# Nanobody substitutions against a DUF1844 domain-containing protein

The starting design was a 119-residue nanobody (VHH) that could not be placed reliably on its target, a DUF1844 domain-containing protein from a Poribacteria bacterium. None of these binders was made or assayed; all structures and binding effects are predictions.

Target sequence: MDERKKGELPPVTFIGFVTTLANTAFAYMGGMEDTQTKKPVIDLNLARHTIDTLDMLKEKTKGNLTEDEERFLENVLFTLKMTFVRISTEQEKKEREDEDRGDIGHAHPKESTESA

Starting nanobody: QVQLVESGGGLVQAGGSLRLSCAASGSISNVFLEGWYRQAPGKQRELVATIFSNGSTDYADSVKGRFTISRDNAKNTVYLQMNSLKPEDTAVYYCRHIYTSGNRYYDYWGQGTQVTVSS

Predicted complex (target, then binder):
């Protein structure tokens, strides 16, 4: 049954806004599918940018948040940063595995070479 | 006034499957995150799977490809389908709900359900 209400927007709250940013960051970390390629969207630069936005909000709102707002923002930042590290590590591991299959004579995987 | 009711745990042989359920009762405005965590004896509680309000999911490496988290919005219930179970999956499994209502934040945990995988 399609019972969604269309066009209705939630009340504007700090926690609601933080939730929106968190979902955006997670979508860039493989939480949504690209409609053209049908593969997960991973854009760590955009994910980091969104996480940095939340960090900036934490700094700008210091001393001016309710206890609930502060704890939620801290939980969100912790969750996103842990996910970011996990996804970043998986991306580096995949790149190293691809390089190792062809890595006869490779000097060092982290230098300015193309990782190939 | 949200109550979390977990079910579906039990004893299963290695290679088997179980489906955990976590039903939330009461009035909920906005679910931000629902998830499953587990704690084996003598170990720290660890994340197993997470589902966000937008349907995005995330999994621990140890369960990726074997476990699937899903949500039935009509029943306000989150599931964890556990396939190809291994003895190391033995633990107490807890559901977690993080939701918001207005400008308030709530972080609830279920009571836990035992999963035991025999070799």
């Amino acid at each position: 049954m399609d019972e969604r209400k269309k066009g209705e927007l939630p009340p504007v709250t700090f926690i609601g806004f933080v939730t929106t940013l968190a979902n955006t960051a997670f979508a860039y970390m493989g939480g949504m599918e690209d409609t053209q390629t049908k593969k997960p969207v991973i854009d760590l630069n955009l994910a980091r940018h969104t996480i940095d936005t939340l960090d900036m909000l934490k700094e700008k709102t210091k001393g001016n948040l309710t206890e609930d707002e502060e704890r939620f923002l801290e939980n969100v930042l912790f969750t996103l940063k842990m996910t970011f590290v996990r996804i970043s590590t998986e991306q580096e591991k995949k790149e190293r595995e691809d390089e190792d299959r062809g890595d006869i004579g490779h000097a060092h995987p982290k230098e300015s070479t193309e990782s190939a | 006034q949200v109550q979390l009711v977990e079910s579906g745990g039990g004893l299963v042989q290695a290679g088997g499957s179980l489906r955990l359920s976590c039903a939330a009762s009461g009035s909920i405005s906005n679910v931000f995150l629902e998830g499953w965590y587990r704690q084996a004896p003598g170990k720290q509680r660890e994340l197993v799977a997470t589902i966000f309000s937008n349907g995005s999911t995330d999994y621990a490496d140890s369960v990726k490809g074997r476990f699937t988290i899903s949500r039935d919005n009509a029943k306000n219930t989150v599931y964890l389908q556990m396939n190809s179970l291994k003895p190391e999956d033995t633990a107490v499994y807890y559901c977690r709900h993080i939701y918001t209502s207005g400008n308030r934040y709530y972080d609830y945990w279920g009571q836990g359900t035992q999963v035991t995988v025999s070799s």

Each step altered the incumbent, meaning the best design up to that point. Numbering runs sequentially along each chain and follows no antibody scheme. Residues belong to the nanobody unless identified as the target's.

## 1. F32W/F52V/D58E

The first step changed F32 in CDR1 and F52 and D58 in CDR2, none of which had assignable contacts. Compared with the start, the variant was predicted to enhance affinity greatly, and it became the incumbent.

W32 lay against target A22, F26, F72 and V76 and hydrogen-bonded to target N75, while V52 also met target F26. E58 reached target M82, T83 and R86, with a hydrogen bond to the threonine and a salt bridge to the arginine. A broad indole on a hydrophobic patch and a longer acid beside a positive charge plausibly anchored the pose, although the contributions could not be separated.

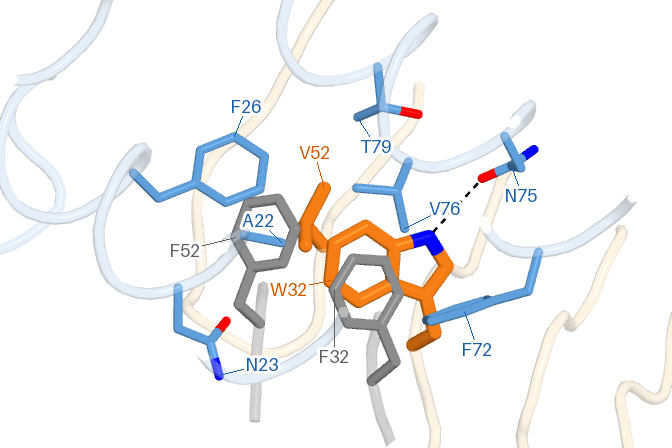
F32W and F52V near target A22, F26, F72, N75 and V76, with old side chains in gray, new ones in orange and target residues in blue. Dashes in these pictures mark polar contacts in a single prediction; the text goes by what most predictions agree on, which may be fewer bonds.

## 2. D107F

D107 in CDR3, which only grazed target R71, became phenylalanine. The variant's modelled grip was far looser than before, and it was discarded. No dependable pose emerged. An acid near an arginine may help even without close contact, whereas a phenyl ring lacks the complementary charge.

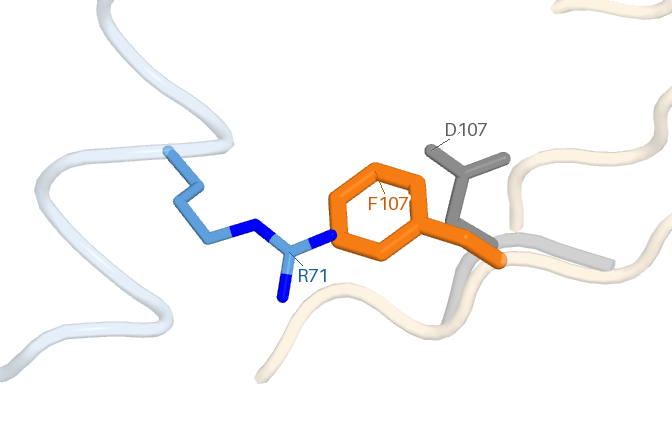
D107F beside target R71, with the variant overlaid on the earlier design's pose.

## 3. S56I

S56 in CDR2, which rested against target F26, became isoleucine. In silico, the substitution raised affinity, and it was carried forward. I56 kept the same partner, and R104 in CDR3 gained contact with target D68. A branched hydrocarbon probably suited the aromatic ring better than a small hydroxyl did.

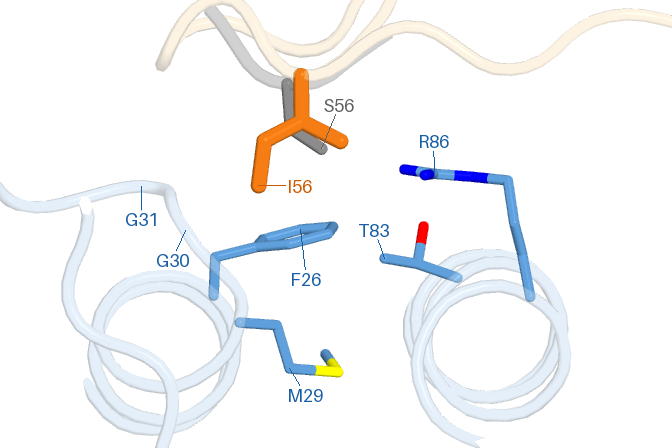
S56I near target F26, M29, G30 and G31.

## 4. N103Y

Tyrosine replaced N103 in CDR3, which contacted target T13, I15 and E69 and hydrogen-bonded to the target's I15 backbone and E69. The computed outcome was strongly negative for binding, so N103 stayed. The variant could not be positioned with confidence. The compact amide likely fitted a polar site whose hydrogen bonds a bulky ring could not reproduce.

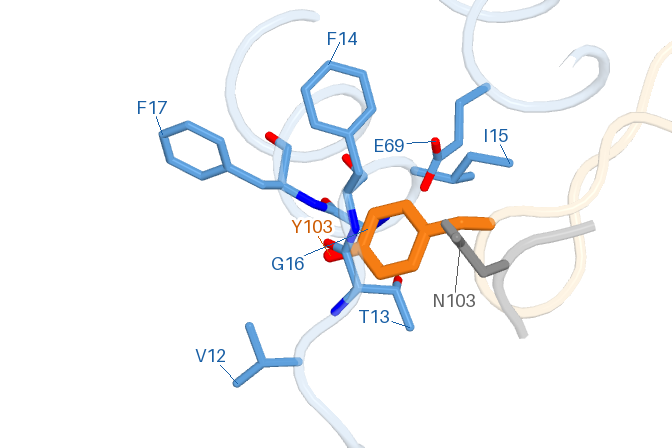
N103Y near target T13, F14, I15 and E69, with the variant superimposed on the earlier pose.

## 5. S53K/I56Y/G102L

In CDR2, S53 had no stable partner and I56 lay on target F26; G102 in CDR3 brushed target T13 and I15. The model indicated a much weaker interface, and the incumbent stood. The binding mode became uncertain. All three side chains grew, making crowding a possible cause, but none could be singled out.

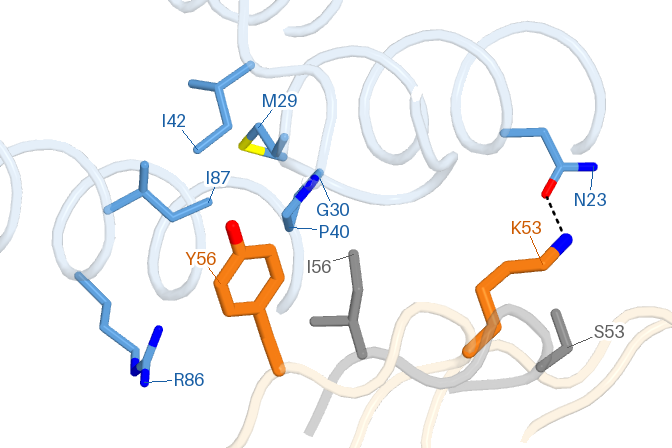
I56Y and S53K with target N23, M29, G30 and R86.

## 6. W32R/T100Y/R104F

W32 covered the hydrophobic patch around target F26 and F72 and bonded to target N75. In CDR3, T100 contacted target I15 and F72, and R104 formed a salt bridge with target D68. As a result of replacing all three, predicted affinity fell sharply, and the variant was dropped.

It had no well-defined pose. Placing a charge on the hydrophobic patch, enlarging residue 100 and removing an ion pair could each have contributed.

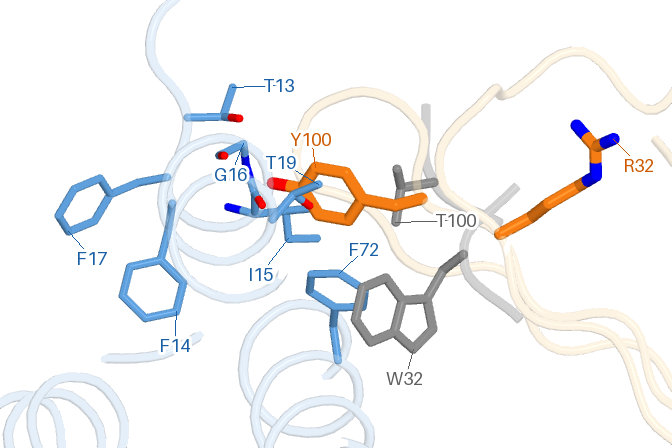
W32R and T100Y near target I15, T19 and F72, with the variant laid over the earlier pose.

## 7. G102D

G102, in marginal contact with target T13 and I15, became aspartate. Relative to the incumbent, this was predicted to reduce affinity, and glycine was retained. D102 found no steady partner, and framework residue L47 lost contact with target M82. Local contacts explained little, though the loop may need glycine's flexibility to position neighboring N103.

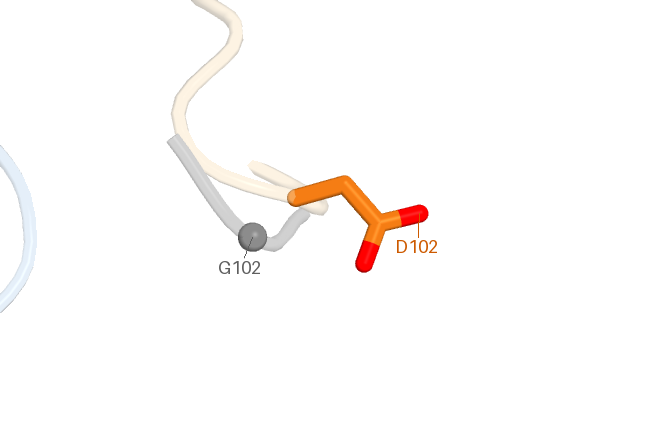
G102D, with no target residue near enough to be drawn.

## 8. T50M/N103H/Y105L

T50 in CDR2 skimmed target M82, and N103 made its hydrogen bonds to target I15 and E69. Y105 in CDR3 lay against target D68, R71 and F72, with a backbone hydrogen bond to the aspartate. The triple variant's predicted hold was much looser, and it was not kept.

Its placement was unresolved. As in step 4, a ring at position 103 may have disrupted the polar site, although the other substitutions could also have mattered.

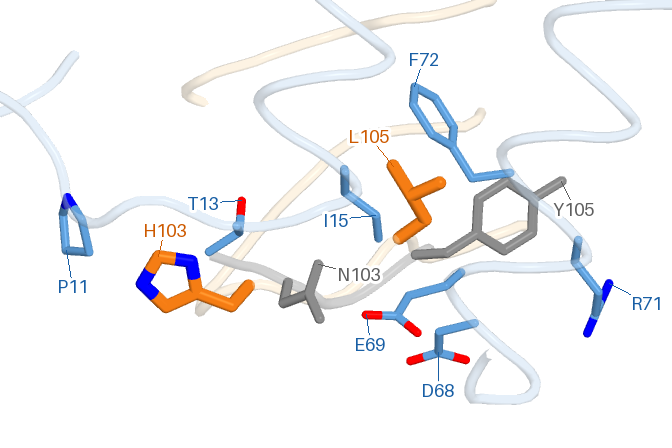
Y105L and N103H near target I15, D68, E69, R71 and F72, with the variant overlaid on the earlier pose.

## 9. S53T/T57Y/E58F

Within CDR2, S53 lacked a steady contact, T57 grazed target R86, and E58 bonded to target T83 and R86. In silico, the combination lowered affinity substantially, leaving the incumbent in place.

T53 brushed target N23, and Y57 had no stable partner. F58 still covered target M82, T83 and R86 but made neither polar bond. K64 came near the like-charged target R86, and L47 left target M82. Poorer charge matching around that arginine was a likely contributor.

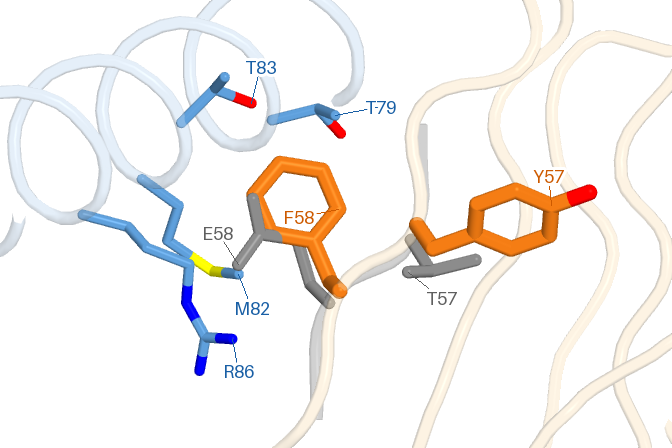
E58F and T57Y with target T79, M82, T83 and R86.

## 10. E58D

This step shortened E58, which engaged target M82, T83 and R86, by one methylene. Computed against the incumbent, the result was negative for binding, and glutamate stayed.

D58 preserved the salt bridge but no longer reached target M82 or T83. T57 gained a backbone hydrogen bond to target R86, while L47 and R104 lost their packing against target M82 and D68, respectively. Because the charge was unchanged, glutamate's reach appeared to matter.

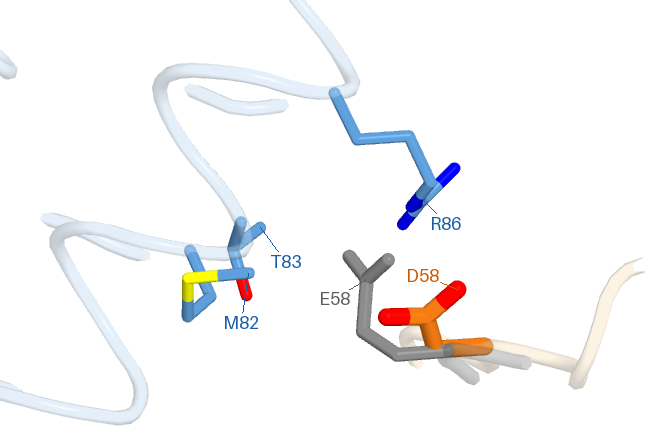
E58D beside target M82, T83 and R86.

## 11. S53E/E58D/Y105T

S53 had no regular partner, E58 spanned target M82, T83 and R86, and Y105 met target D68, R71 and F72. According to the model, changing them together weakened the interface severely, and the set was rejected. No reliable pose remained. The loss exceeded that from E58D alone, suggesting an added cost from removing the tyrosine ring, introducing an acid at 53, or both.

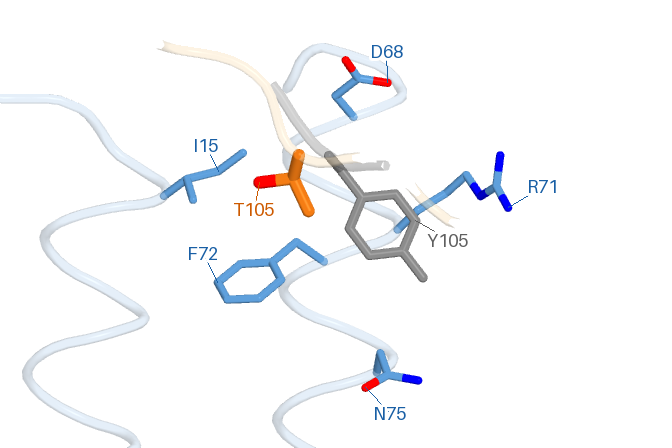
Y105T near target D68, R71 and F72, with the variant superimposed on the earlier pose.

## 12. S53A

S53, which made no persistent contact, became alanine. Predicted affinity held at about the same level, and the incumbent was retained. A53 also lacked a steady partner, so the serine hydroxyl appeared to contribute little.

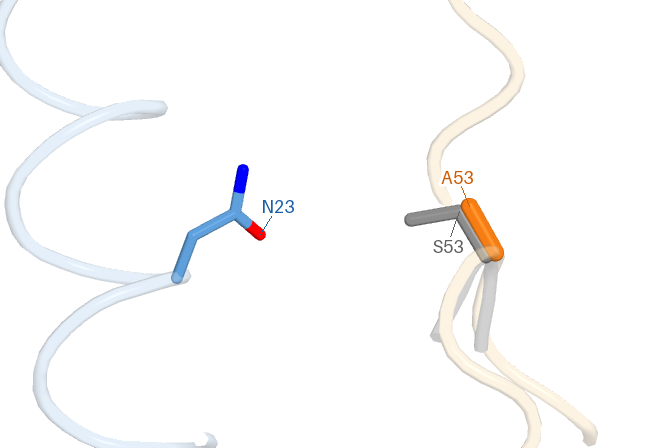
S53A near target N23.

## 13. W32F/V52F/E58D

W32 and V52 shared target F26, with W32 also covering the adjoining patch and bonding to target N75; E58 bonded to target T83 and R86. Compared with the incumbent, the variant was predicted to reduce affinity greatly and was set aside.

F32 kept the hydrophobic partners without the hydrogen bond, F52 added target T79, and D58 held only target R86. I56 reached target G30, and R96 and Y105 bonded to target N75. However, L47 lost target M82, and D107 lost the salt bridge it had by then formed with target R71. Since E58D alone cost less, one or both phenylalanines probably fitted poorly despite the added contacts.

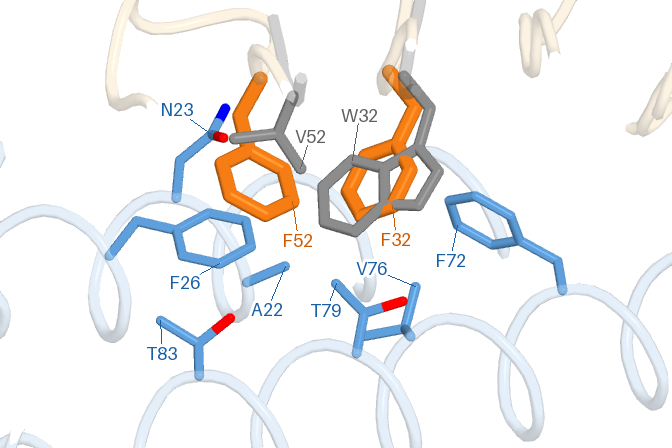
W32F and V52F among target A22, F26, F72, V76 and T79.

## 14. N54D/I56F/Y105P

N54 and I56 in CDR2 both touched target F26, while Y105 packed around target F72 and made a backbone hydrogen bond to target D68. The variant's computed grip was far looser, and the incumbent remained. Its orientation could not be established. Proline removes the aromatic ring and backbone NH and may have distorted CDR3, but its effect was not isolated.

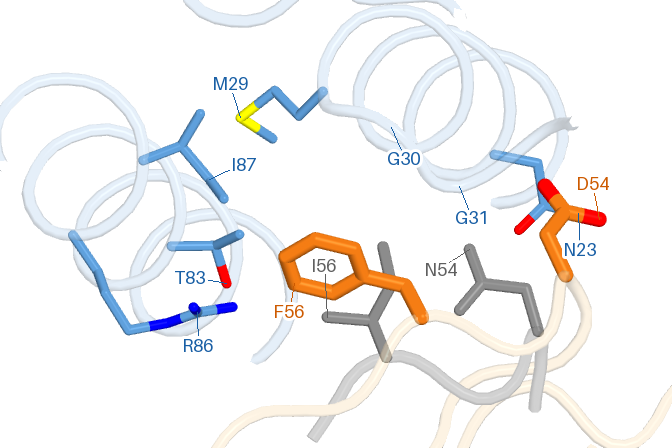
I56F and N54D with target N23, M29, G30 and G31.

## 15. S29N/E58D/I98V

S29 in CDR1 had no stable contact, E58 engaged target M82, T83 and R86, and I98 in CDR3 lightly touched target N75. In silico, these substitutions lowered affinity, and none was adopted.

N29 and V98 behaved like their predecessors, while D58 again kept only target R86. Y105 gained target N75, but L47 lost target M82 and D107 lost its salt bridge to target R71. The decline resembled step 10, so the shorter acid may have been enough to explain it.

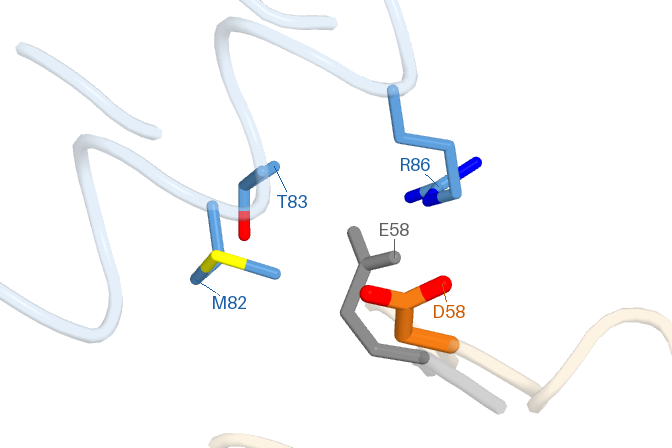
E58D with target M82, T83 and R86.

## 16. W32F/V52F/I56M

All three original residues contacted target F26, and W32 also met target A22, F72, N75 and V76. The calculated outcome was strongly negative for binding, and the incumbent was unchanged.

Both phenylalanines added target T79, M56 extended to target M29, G30 and G31, and S53 bonded to target N23. Against this, residue 32 lost its hydrogen bond, L47 and E58 left target M82, and D107 lost its salt bridge. Together with step 13, this suggested that the phenylalanine pair shifted the binder at the expense of other contacts.

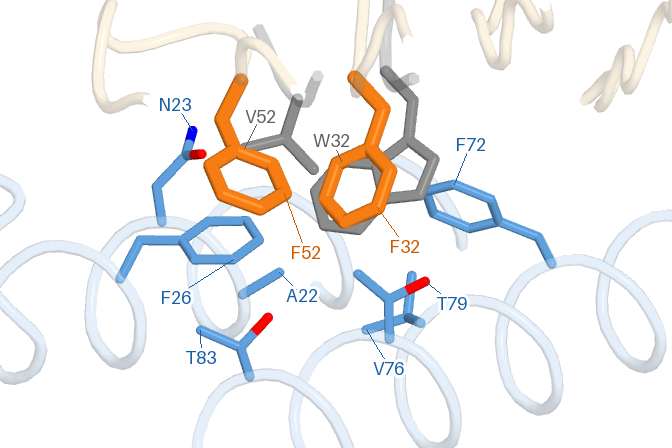
W32F and V52F near target A22, F26, F72 and T79.

## 17. L33E/Y99G/D107E

L33 in CDR1 rested on target T79, Y99 in CDR3 had no steady partner, and D107 paired with target R71. With these substitutions, predicted affinity increased, and the variant became the incumbent.

E33 hydrogen-bonded to target N75 and T79, G99 had no stable contact, and E107 only grazed target R71. R96 gained a hydrogen bond to target N75, while W32 lost its own and added contact with target N23. N54 left target F26. Glutamate at 33 plausibly suited the target's amide and hydroxyl better than leucine, although no substitution was tried alone.

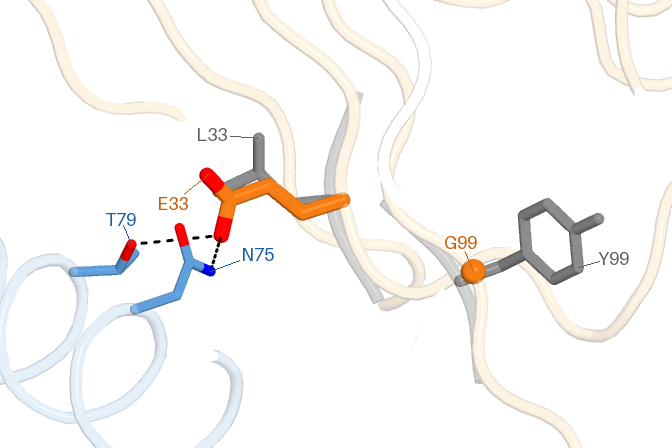
L33E and Y99G with target N75 and T79.

## 18. Y59F/I98L/R104G

Y59 in CDR2 and I98 made glancing contacts with target M82 and N75, respectively, and R104 formed a salt bridge with target D68. Against the new incumbent, the variant was predicted to reduce affinity sharply and was discarded. F59 and L98 had no steady contacts, and G104 merely brushed target I15. Loss of the ion pair, perhaps with a more mobile loop, was a plausible but unisolated cause.

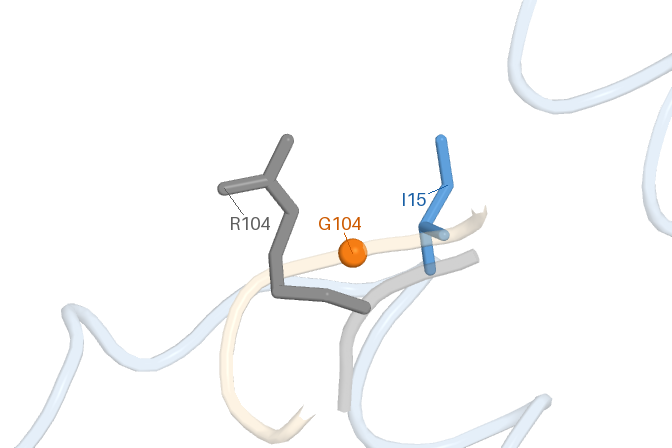
R104G near target I15, with the old binder overlaid on the new pose.

## The final design and what the target favored

The best design came from step 17 and carried F32W/L33E/F52V/S56I/D58E/Y99G/D107E. It was predicted to bind far better than the start, through a confidently modelled interface.

Final nanobody: QVQLVESGGGLVQAGGSLRLSCAASGSISNVWEEGWYRQAPGKQRELVATIVSNGITEYADSVKGRFTISRDNAKNTVYLQMNSLKPEDTAVYYCRHIGTSGNRYYEYWGQGTQVTVSS

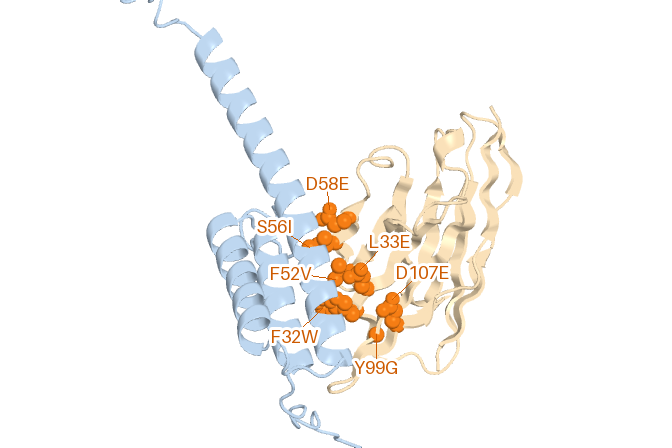
The whole final complex, with the target in pale blue, the binder in pale orange and side chains that differ from the start as orange spheres.

The predictions favored a hydrophobic center on this largely helical site. W32 covered target T19, A22, N23, F26, F72 and V76, the aliphatic V52 and I56 met target F26, and framework L47 lay on target F78 and M82.

Around that center, they favored matched polar groups: E33 bonding to target N75 and T79, R96 to target N75, and a glutamate at 58 long enough to engage both target T83 and R86. In CDR3, T100 packed against target I15 and F72, and the small amide of N103 bonded to target E69 and the backbone of target F14 and I15. The positive R104 paired with target D68, and the aromatic Y105 covered target D68, R71 and F72.

Single substitutions argued against shortening the acid at 58, or placing aspartate at 102, tyrosine at 103 or phenylalanine at 107. Combined substitutions argued, less specifically, against paired phenylalanines at 32 and 52, a charge at 32, and removal of R104 or Y105. Touching more target residues did not by itself improve predicted binding; the favored designs matched side-chain shape, reach and charge to each part of the site.